The target is the Rap1a immunity protein domain-containing protein from Massilia horti.

Target sequence: MIFGLLVVVGGYAAGAGKTILFPPQLSSTDFVRQWRGAPGFPADWPPRVQGDKAYAEGYLAAVVDLTQGTKWCSPAQMEPGERDDRVIYAVEKSPTNTNAAKALLDQYVARFPCQ

Starting minibinder: SDEKLIEAIEFIKGATEELMQKNVADFFERKGYSDEEFYDFLAKSGGSKKGFREAYKELLKDPEFKKFKEEETKQLKKELKEILD

Co-folded model of the target and the binder:
């Protein structure tokens, strides 16, 4: 069940009395789900799915900007898109569900160490 | 540095319609509102970018929504700070 499609189709059944627990950290599992989006073209996605993707894109950009060149080094002959896809795939296959920023960083460091 | 962290957070929290919609959807979900209530909010904004932005401005006056956004920023800062140094 994709996140945005469930939101649009079924109506969320949570009761009005649900207490907000502010805010959980973004898990690596949730990050990957948000990054993957939904089937079809992004322009056709439900608003929630589009928003989640935009957030995930900014989140990844922040992790990269904060850590590239110091904790890991981008390989010169690989496009950033491919670099990032490899990291995200590795996070997706990891059995650990942790802070998404930490999970992403660990994979960047493991795959692209500085010389 | 704290300066790079602030820039990163501002980038994630950008002013695009997609990110504003996510903020509203997340707030409604945490309040226990249904997805139907979120899509009703979108519909009552007239289905236009202009109408949505006006509805969002009214929501920004809500103390609970203000607090939600502040707490989200604090949590995001905490998450990103864990990977610095």
């Amino acid at each position: 069940m994709i996140f945005g499609l469930l939101v649009v189709v079924g109506g969320y059944a949570a009761g009005a009395g649900k207490t907000i627990l502010f805010p959980p950290q973004l898990s690596s599992t949730d990050f990957v789900r948000q990054w993957r989006g939904a089937p079809g073209f992004p322009a056709d996605w439900p608003p929630r799915v589009q928003g989640d993707k935009a957030y995930a894109e900014g989140y990844l950009a922040a992790v990269v900007d904060l850590t590239q060149g110091t904790k890991w080094c981008s390989p010169a002959q690989m496009e950033p898109g491919e670099r990032d896809d490899r990291v995200i795939y590795a996070v997706e296959k990891s059995p650990t569900n942790t802070n998404a920023a930490k999970a992403l960083l660990d994979q960047y460091v493991a795959r692209f160490p500085c010389q | 540095s704290d300066e790079k962290l602030i820039e990163a957070i501002e980038f994630i929290k950008g002013a695009t319609e997609e990110l504003m919609q996510k903020n509203v959807a997340d707030f409604f979900e945490r309040k226990g509102y249904s997805d139907e209530e979120f899509y009703d909010f979108l519909a009552k904004s007239g289905g236009s970018k202009k109408g949505f932005r006006e509805a969002y401005k009214e929501l920004l006056k809500d103390p609970e929504f203000k607090k939600f956004k502040e707490e989200e920023t604090k949590q995001l800062k905490k998450e990103l700070k864990e990977i610095l140094d």

All structures and binding effects described here are computed predictions, not experimental measurements.

## Variant 1: E72->Y

E72->Y, in binder helix 5, ranks far worse than the starting design. The glutamate only grazes target P23, and with tyrosine the binder has no reliable placement. So slight a contact does not explain the drop.

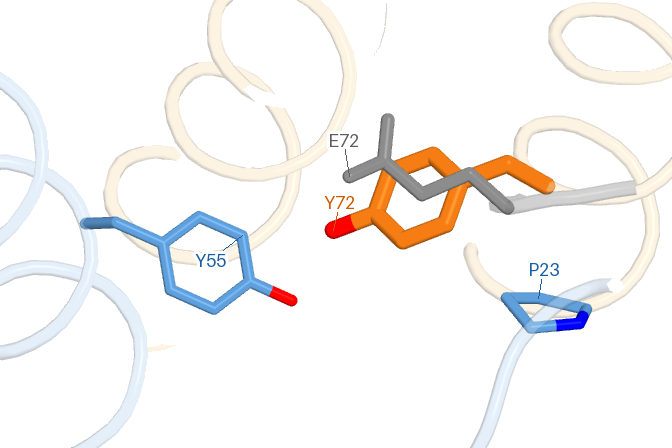
E72->Y laid onto the earlier pose near target P23 and Y55, with the old side chain gray, the new one orange and target residues blue. Each close-up shows one of several predicted models, with close polar atoms joined by dashes; the text follows the consensus of the predictions, so the two can differ.

## Variant 2: K22->F

With K22->F in helix 2, predicted binding is greatly reduced. The lysine lies against target G51 and Y55 and forms a salt bridge with target D52. Phenylalanine offers a nonpolar surface but cannot pair with a carboxylate, which may be why no convincing complex emerges.

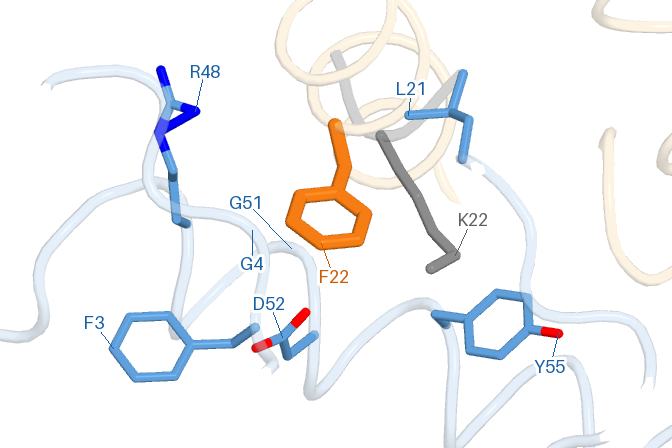
K22->F, shown with target R48, G51, D52 and Y55.

## Variant 3: Q21->I

The neighboring mutation Q21->I makes the modelled interaction much weaker. Binder Q21 just brushes target P47, yet replacing its amide with a branched hydrocarbon leaves the docking uncertain. The contacts offer no clear cause.

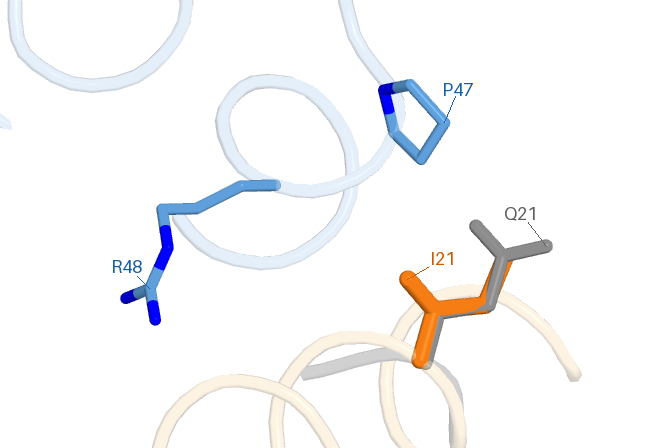
Q21->I superposed on the earlier pose, beside target P47 and R48.

## Variant 4: E79->R

E79->R in helix 5 is predicted to diminish binding sharply. The glutamate rests on target Q25 and hydrogen-bonds to target Y59 and the L26 backbone, while its own backbone bonds to target N99. The arginine variant finds no dependable pose, suggesting that a longer, positive side chain fits this polar patch poorly.

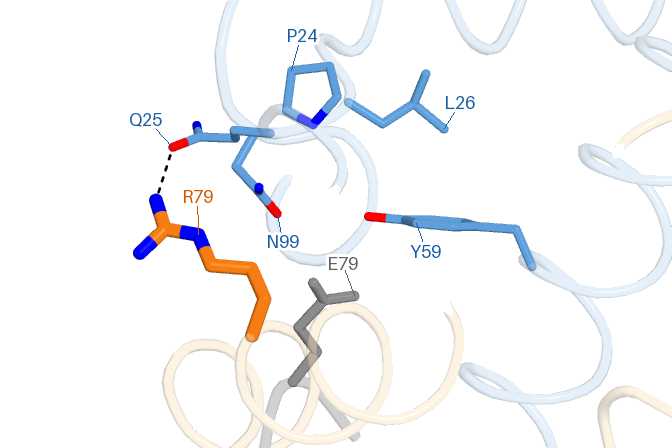
E79->R among target Q25, L26, Y59 and N99.

## Variant 5: E72->L

Back at binder position 72, E72->L ranks far worse. The glancing contact with target P23 gives way to an unresolved binding mode. Leucine and tyrosine both remove a charge and add hydrophobic surface, so the acid may matter in a way its contacts do not reveal.

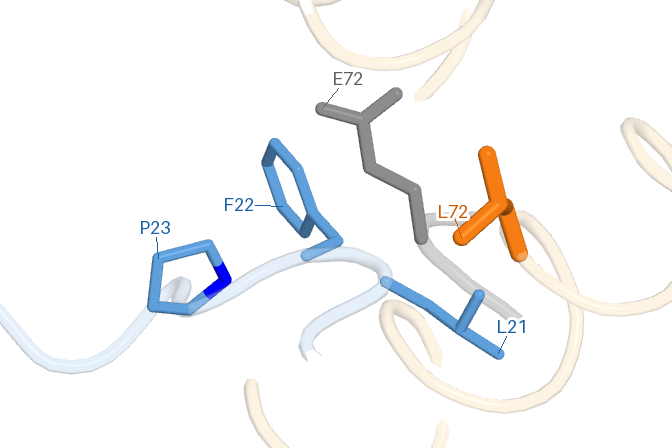
E72->L near target L21, F22 and P23.

## Variant 6: Y39->F

Predicted binding falls steeply with Y39->F in helix 3. The tyrosine sits against target P47, and although phenylalanine keeps the ring, the binder is no longer placed with confidence. Only the hydroxyl is removed, but it has no evident hydrogen bond to the target that would explain the loss.

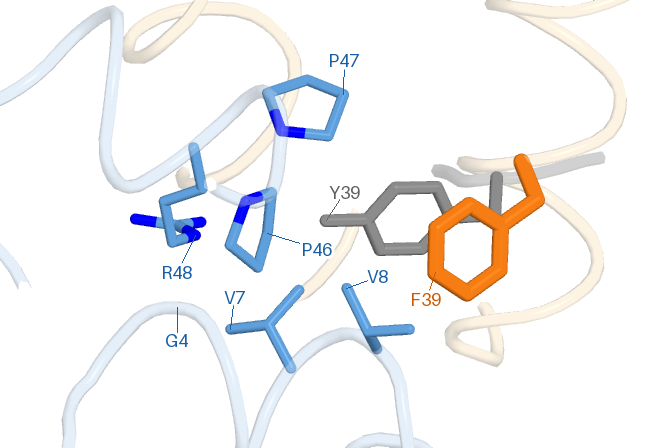
Y39->F overlaid on the earlier pose, with target P46, P47 and R48.

## Variant 7: K31->A

K31->A, at the end of helix 2, leaves the modelled interaction far weaker. The lysine leans on target I20, presumably through its methylene groups. Alanine probably cannot reach that far, and the variant has no well-defined position on the target.

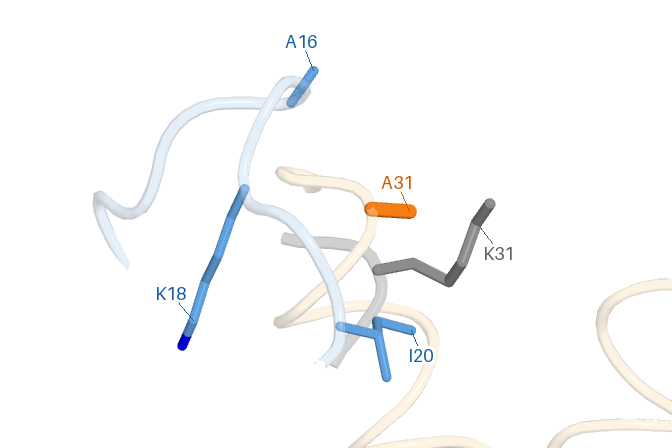
K31->A placed on the earlier pose, near target A16, K18 and I20.

## Variant 8: L19->Y

The helix 2 mutation L19->Y ranks much worse. Leucine fits against A54 and Y55 on a target helix, whereas tyrosine yields no trustworthy arrangement. A longer, rigid ring with a polar tip may be hard to accommodate there.

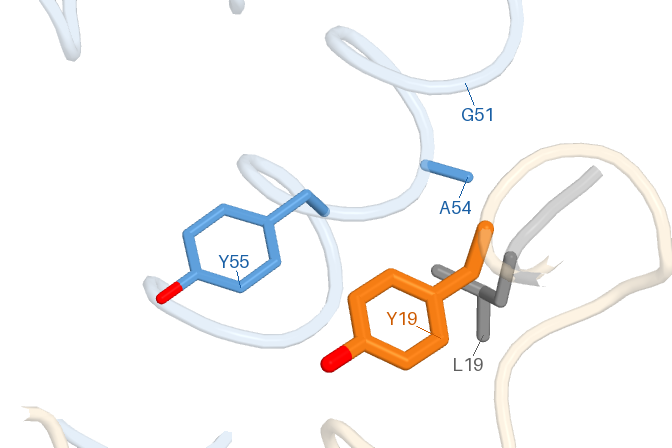
L19->Y with target G51, A54 and Y55.

## Variant 9: D35->G

D35->G in helix 3 greatly reduces predicted binding, so the starting design is still the incumbent. The aspartate has no persistent target contact, yet the glycine variant fails to settle on the target. Glycine's flexibility may destabilize the binder helix, an effect the interface contacts cannot confirm.

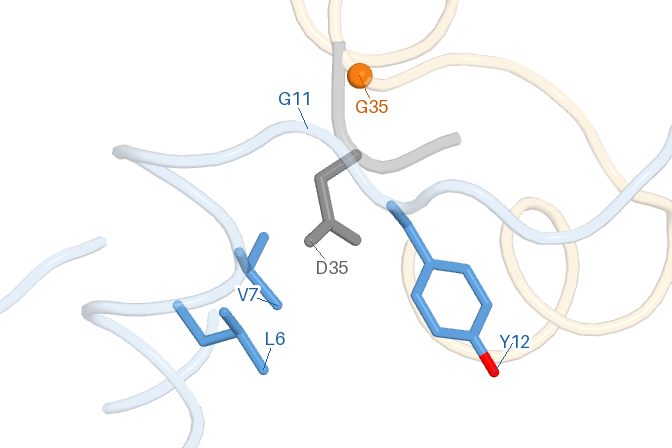
D35->G mapped onto the earlier pose, with target L6, V7, G11 and Y12.

## Variant 10: I12->L

I12->L in helix 1 improves predicted binding and becomes the incumbent. Isoleucine touches target Y55, G58, Y59 and A62, and leucine keeps all but A62. Elsewhere, binder L5 gains target L66, binder K31 gains target A13, and binder Y33 gains target A16. Meanwhile binder A8 leaves target L66, and binder F11 leaves target G58 and A61. Moving the side-chain branch one carbon outward preserves hydrophobicity and may let the binder seat more favorably.

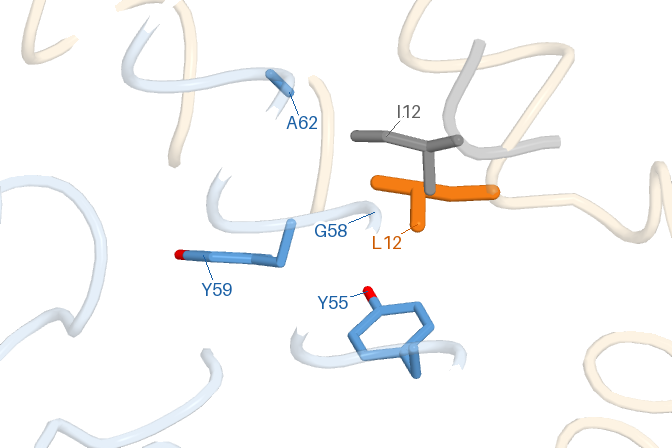
I12->L against target Y55, G58, Y59 and A62.

## Variant 11: K22->F

Added to the L12 incumbent, K22->F ranks far worse. Here the lysine contacts target G51, D52 and Y55 and keeps its salt bridge to D52, despite the nearby positive charge of target R48. Phenylalanine leaves the pose in doubt, so any relief of repulsion seems not to repay the lost ion pair.

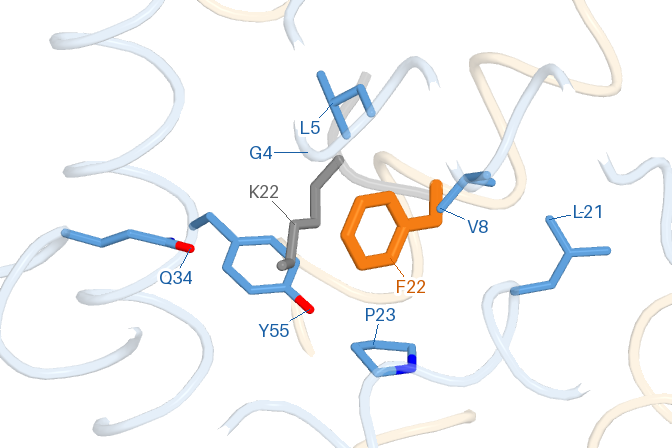
K22->F, drawn with target L5, V8, L21, P23 and Y55.

## Variant 12: K31->A

On the same background, K31->A is predicted to diminish binding severely. The lysine now touches target A13 and hydrogen-bonds to its backbone. Alanine lacks both the reach and the side-chain donor, a plausible reason why no secure docking is found.

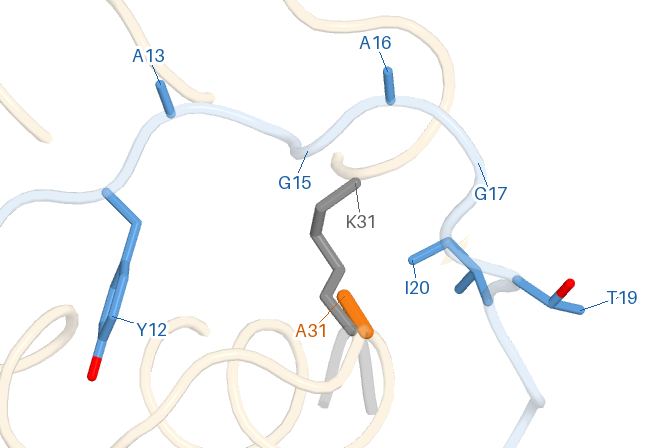
K31->A with target Y12, A13, A16 and I20.

## Variant 13: D62->L

The modelled interaction gets much weaker with D62->L, in a binder loop. Aspartate scarcely meets target A13, and the leucine variant cannot be positioned reliably. Aspartate often supports turns, so the cost may lie within the binder, but the contacts leave this open.

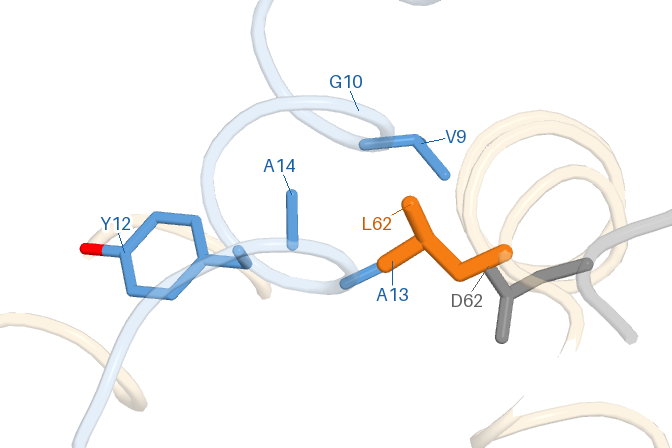
D62->L laid over the earlier pose, near target V9, Y12 and A13.

## Variant 14: E79->D

The modelled interaction gets stronger with E79->D in helix 5, which joins I12->L in the incumbent. Glutamate hydrogen-bonds to target Y59 and the L26 backbone. Aspartate trades these for a bond to target Q25 and one from its own backbone to target N99, while staying packed against both. The shorter acid apparently suits these target loops better, and the old bonds prove dispensable.

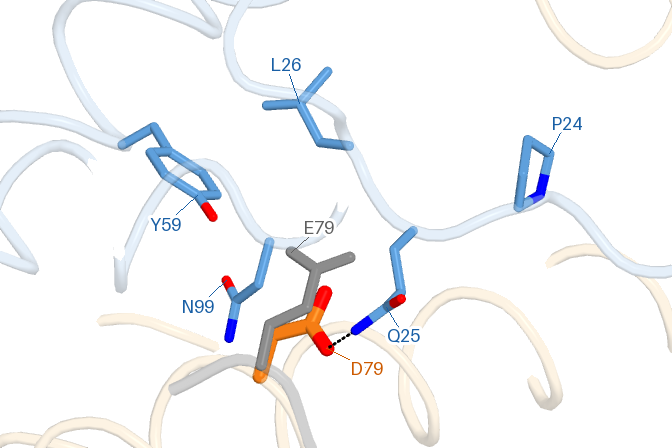
E79->D amid target Q25, L26, Y59 and N99.

## Variant 15: F41->W

Predicted binding is essentially unchanged by F41->W in helix 3, and the mutation is not kept. Phenylalanine contacts target V8 and Y12, while tryptophan retains only V8, and binder Y39 loses target P46. The larger ring seems tolerated without adding useful packing.

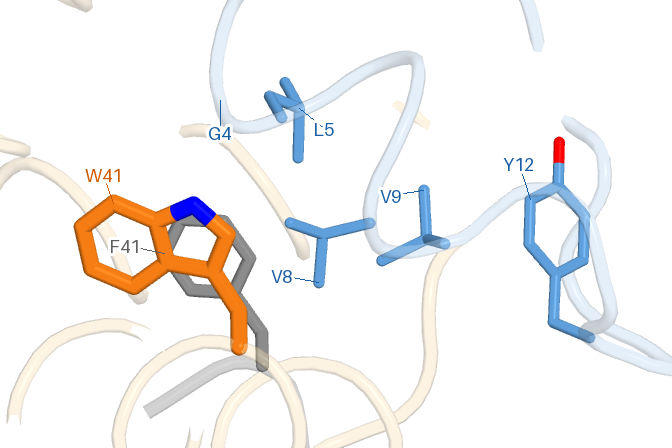
F41->W beside target L5, V8, V9 and Y12.

## Variant 16: K22->F

With L12 and D79 in place, K22->F ranks far below the incumbent. The lysine's packing on target G51, D52 and Y55 and its salt bridge disappear, and phenylalanine finds no lasting contact. The binder shifts, losing the bond from its K4 to the target D65 backbone, along with the links from its A25 backbone and D26 to target R48. This suggests that K22 helps hold the wider interface in register.

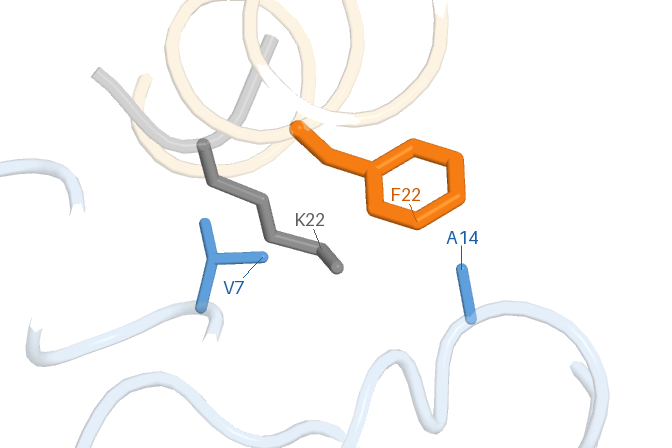
K22->F with the old binder laid onto the new pose, showing target V7 and A14.

## Variant 17: E71->A

E71->A in helix 5 ranks about level with the incumbent, which stays. Glutamate only skims target P23, whereas alanine nestles against it. That small nonpolar contact brings no clear gain, and the charge appears unnecessary here.

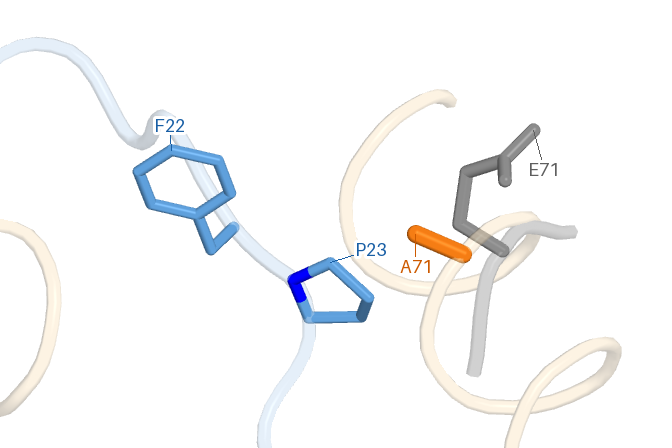
E71->A next to target F22 and P23.

## Variant 18: K31->W

K31->W in helix 2 reduces predicted binding drastically. In this incumbent the lysine rests on target I20, and with tryptophan no credible pose remains. Since alanine also fares badly, the position may need a flexible, charged side chain more than hydrophobic bulk.

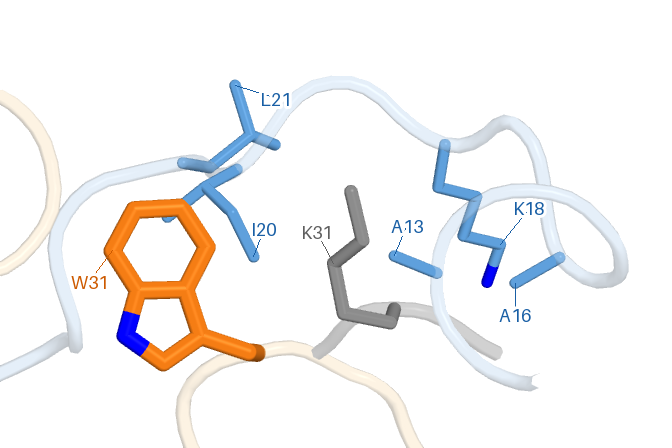
K31->W set onto the earlier pose, with target A13, A16, K18 and I20.

## The final design and what the predictions favor

The best design is variant 14, carrying I12->L + E79->D. It ranks far better than the start, and its interface is predicted with confidence.

Final sequence: SDEKLIEAIEFLKGATEELMQKNVADFFERKGYSDEEFYDFLAKSGGSKKGFREAYKELLKDPEFKKFKEEETKQLKKDLKEILD

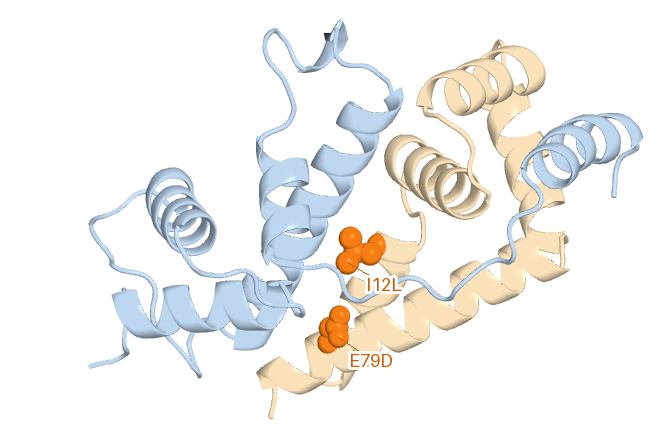
The whole final complex, with the target pale blue, the binder pale orange and the side chains from I12->L + E79->D as orange spheres.

The predictions favor aliphatic side chains along the target's helical face. Binder L12 and L19 cover target A54, Y55, G58 and Y59, with leucine preferred over isoleucine at 12 and over tyrosine at 19. Binder L5, L80 and L84 gather around target L66, and binder I83 contacts target V63, T67, A101, K102 and L105, although these positions are untested.

Polar contacts appear to set the register. The models favor lysine at binder position 22, paired with target D52, and a short acid at 79, facing target Q25 and N99. Binder D26 and E29, also untested, form salt bridges with target R48. Lysine is preferred at binder position 31 near target I20, tyrosine at 39 against target P47, and glutamate at 72 beside target P23.

Binder positions 41 and 71 tolerate tryptophan and alanine, respectively, without predicted benefit. The predictions argue against phenylalanine at 22 or 39, arginine at 79, alanine or tryptophan at 31, glycine at 35, and the hydrophobic replacements tried at 21, 62 and 72. Against this target, a residue with little direct contact is not necessarily free to change.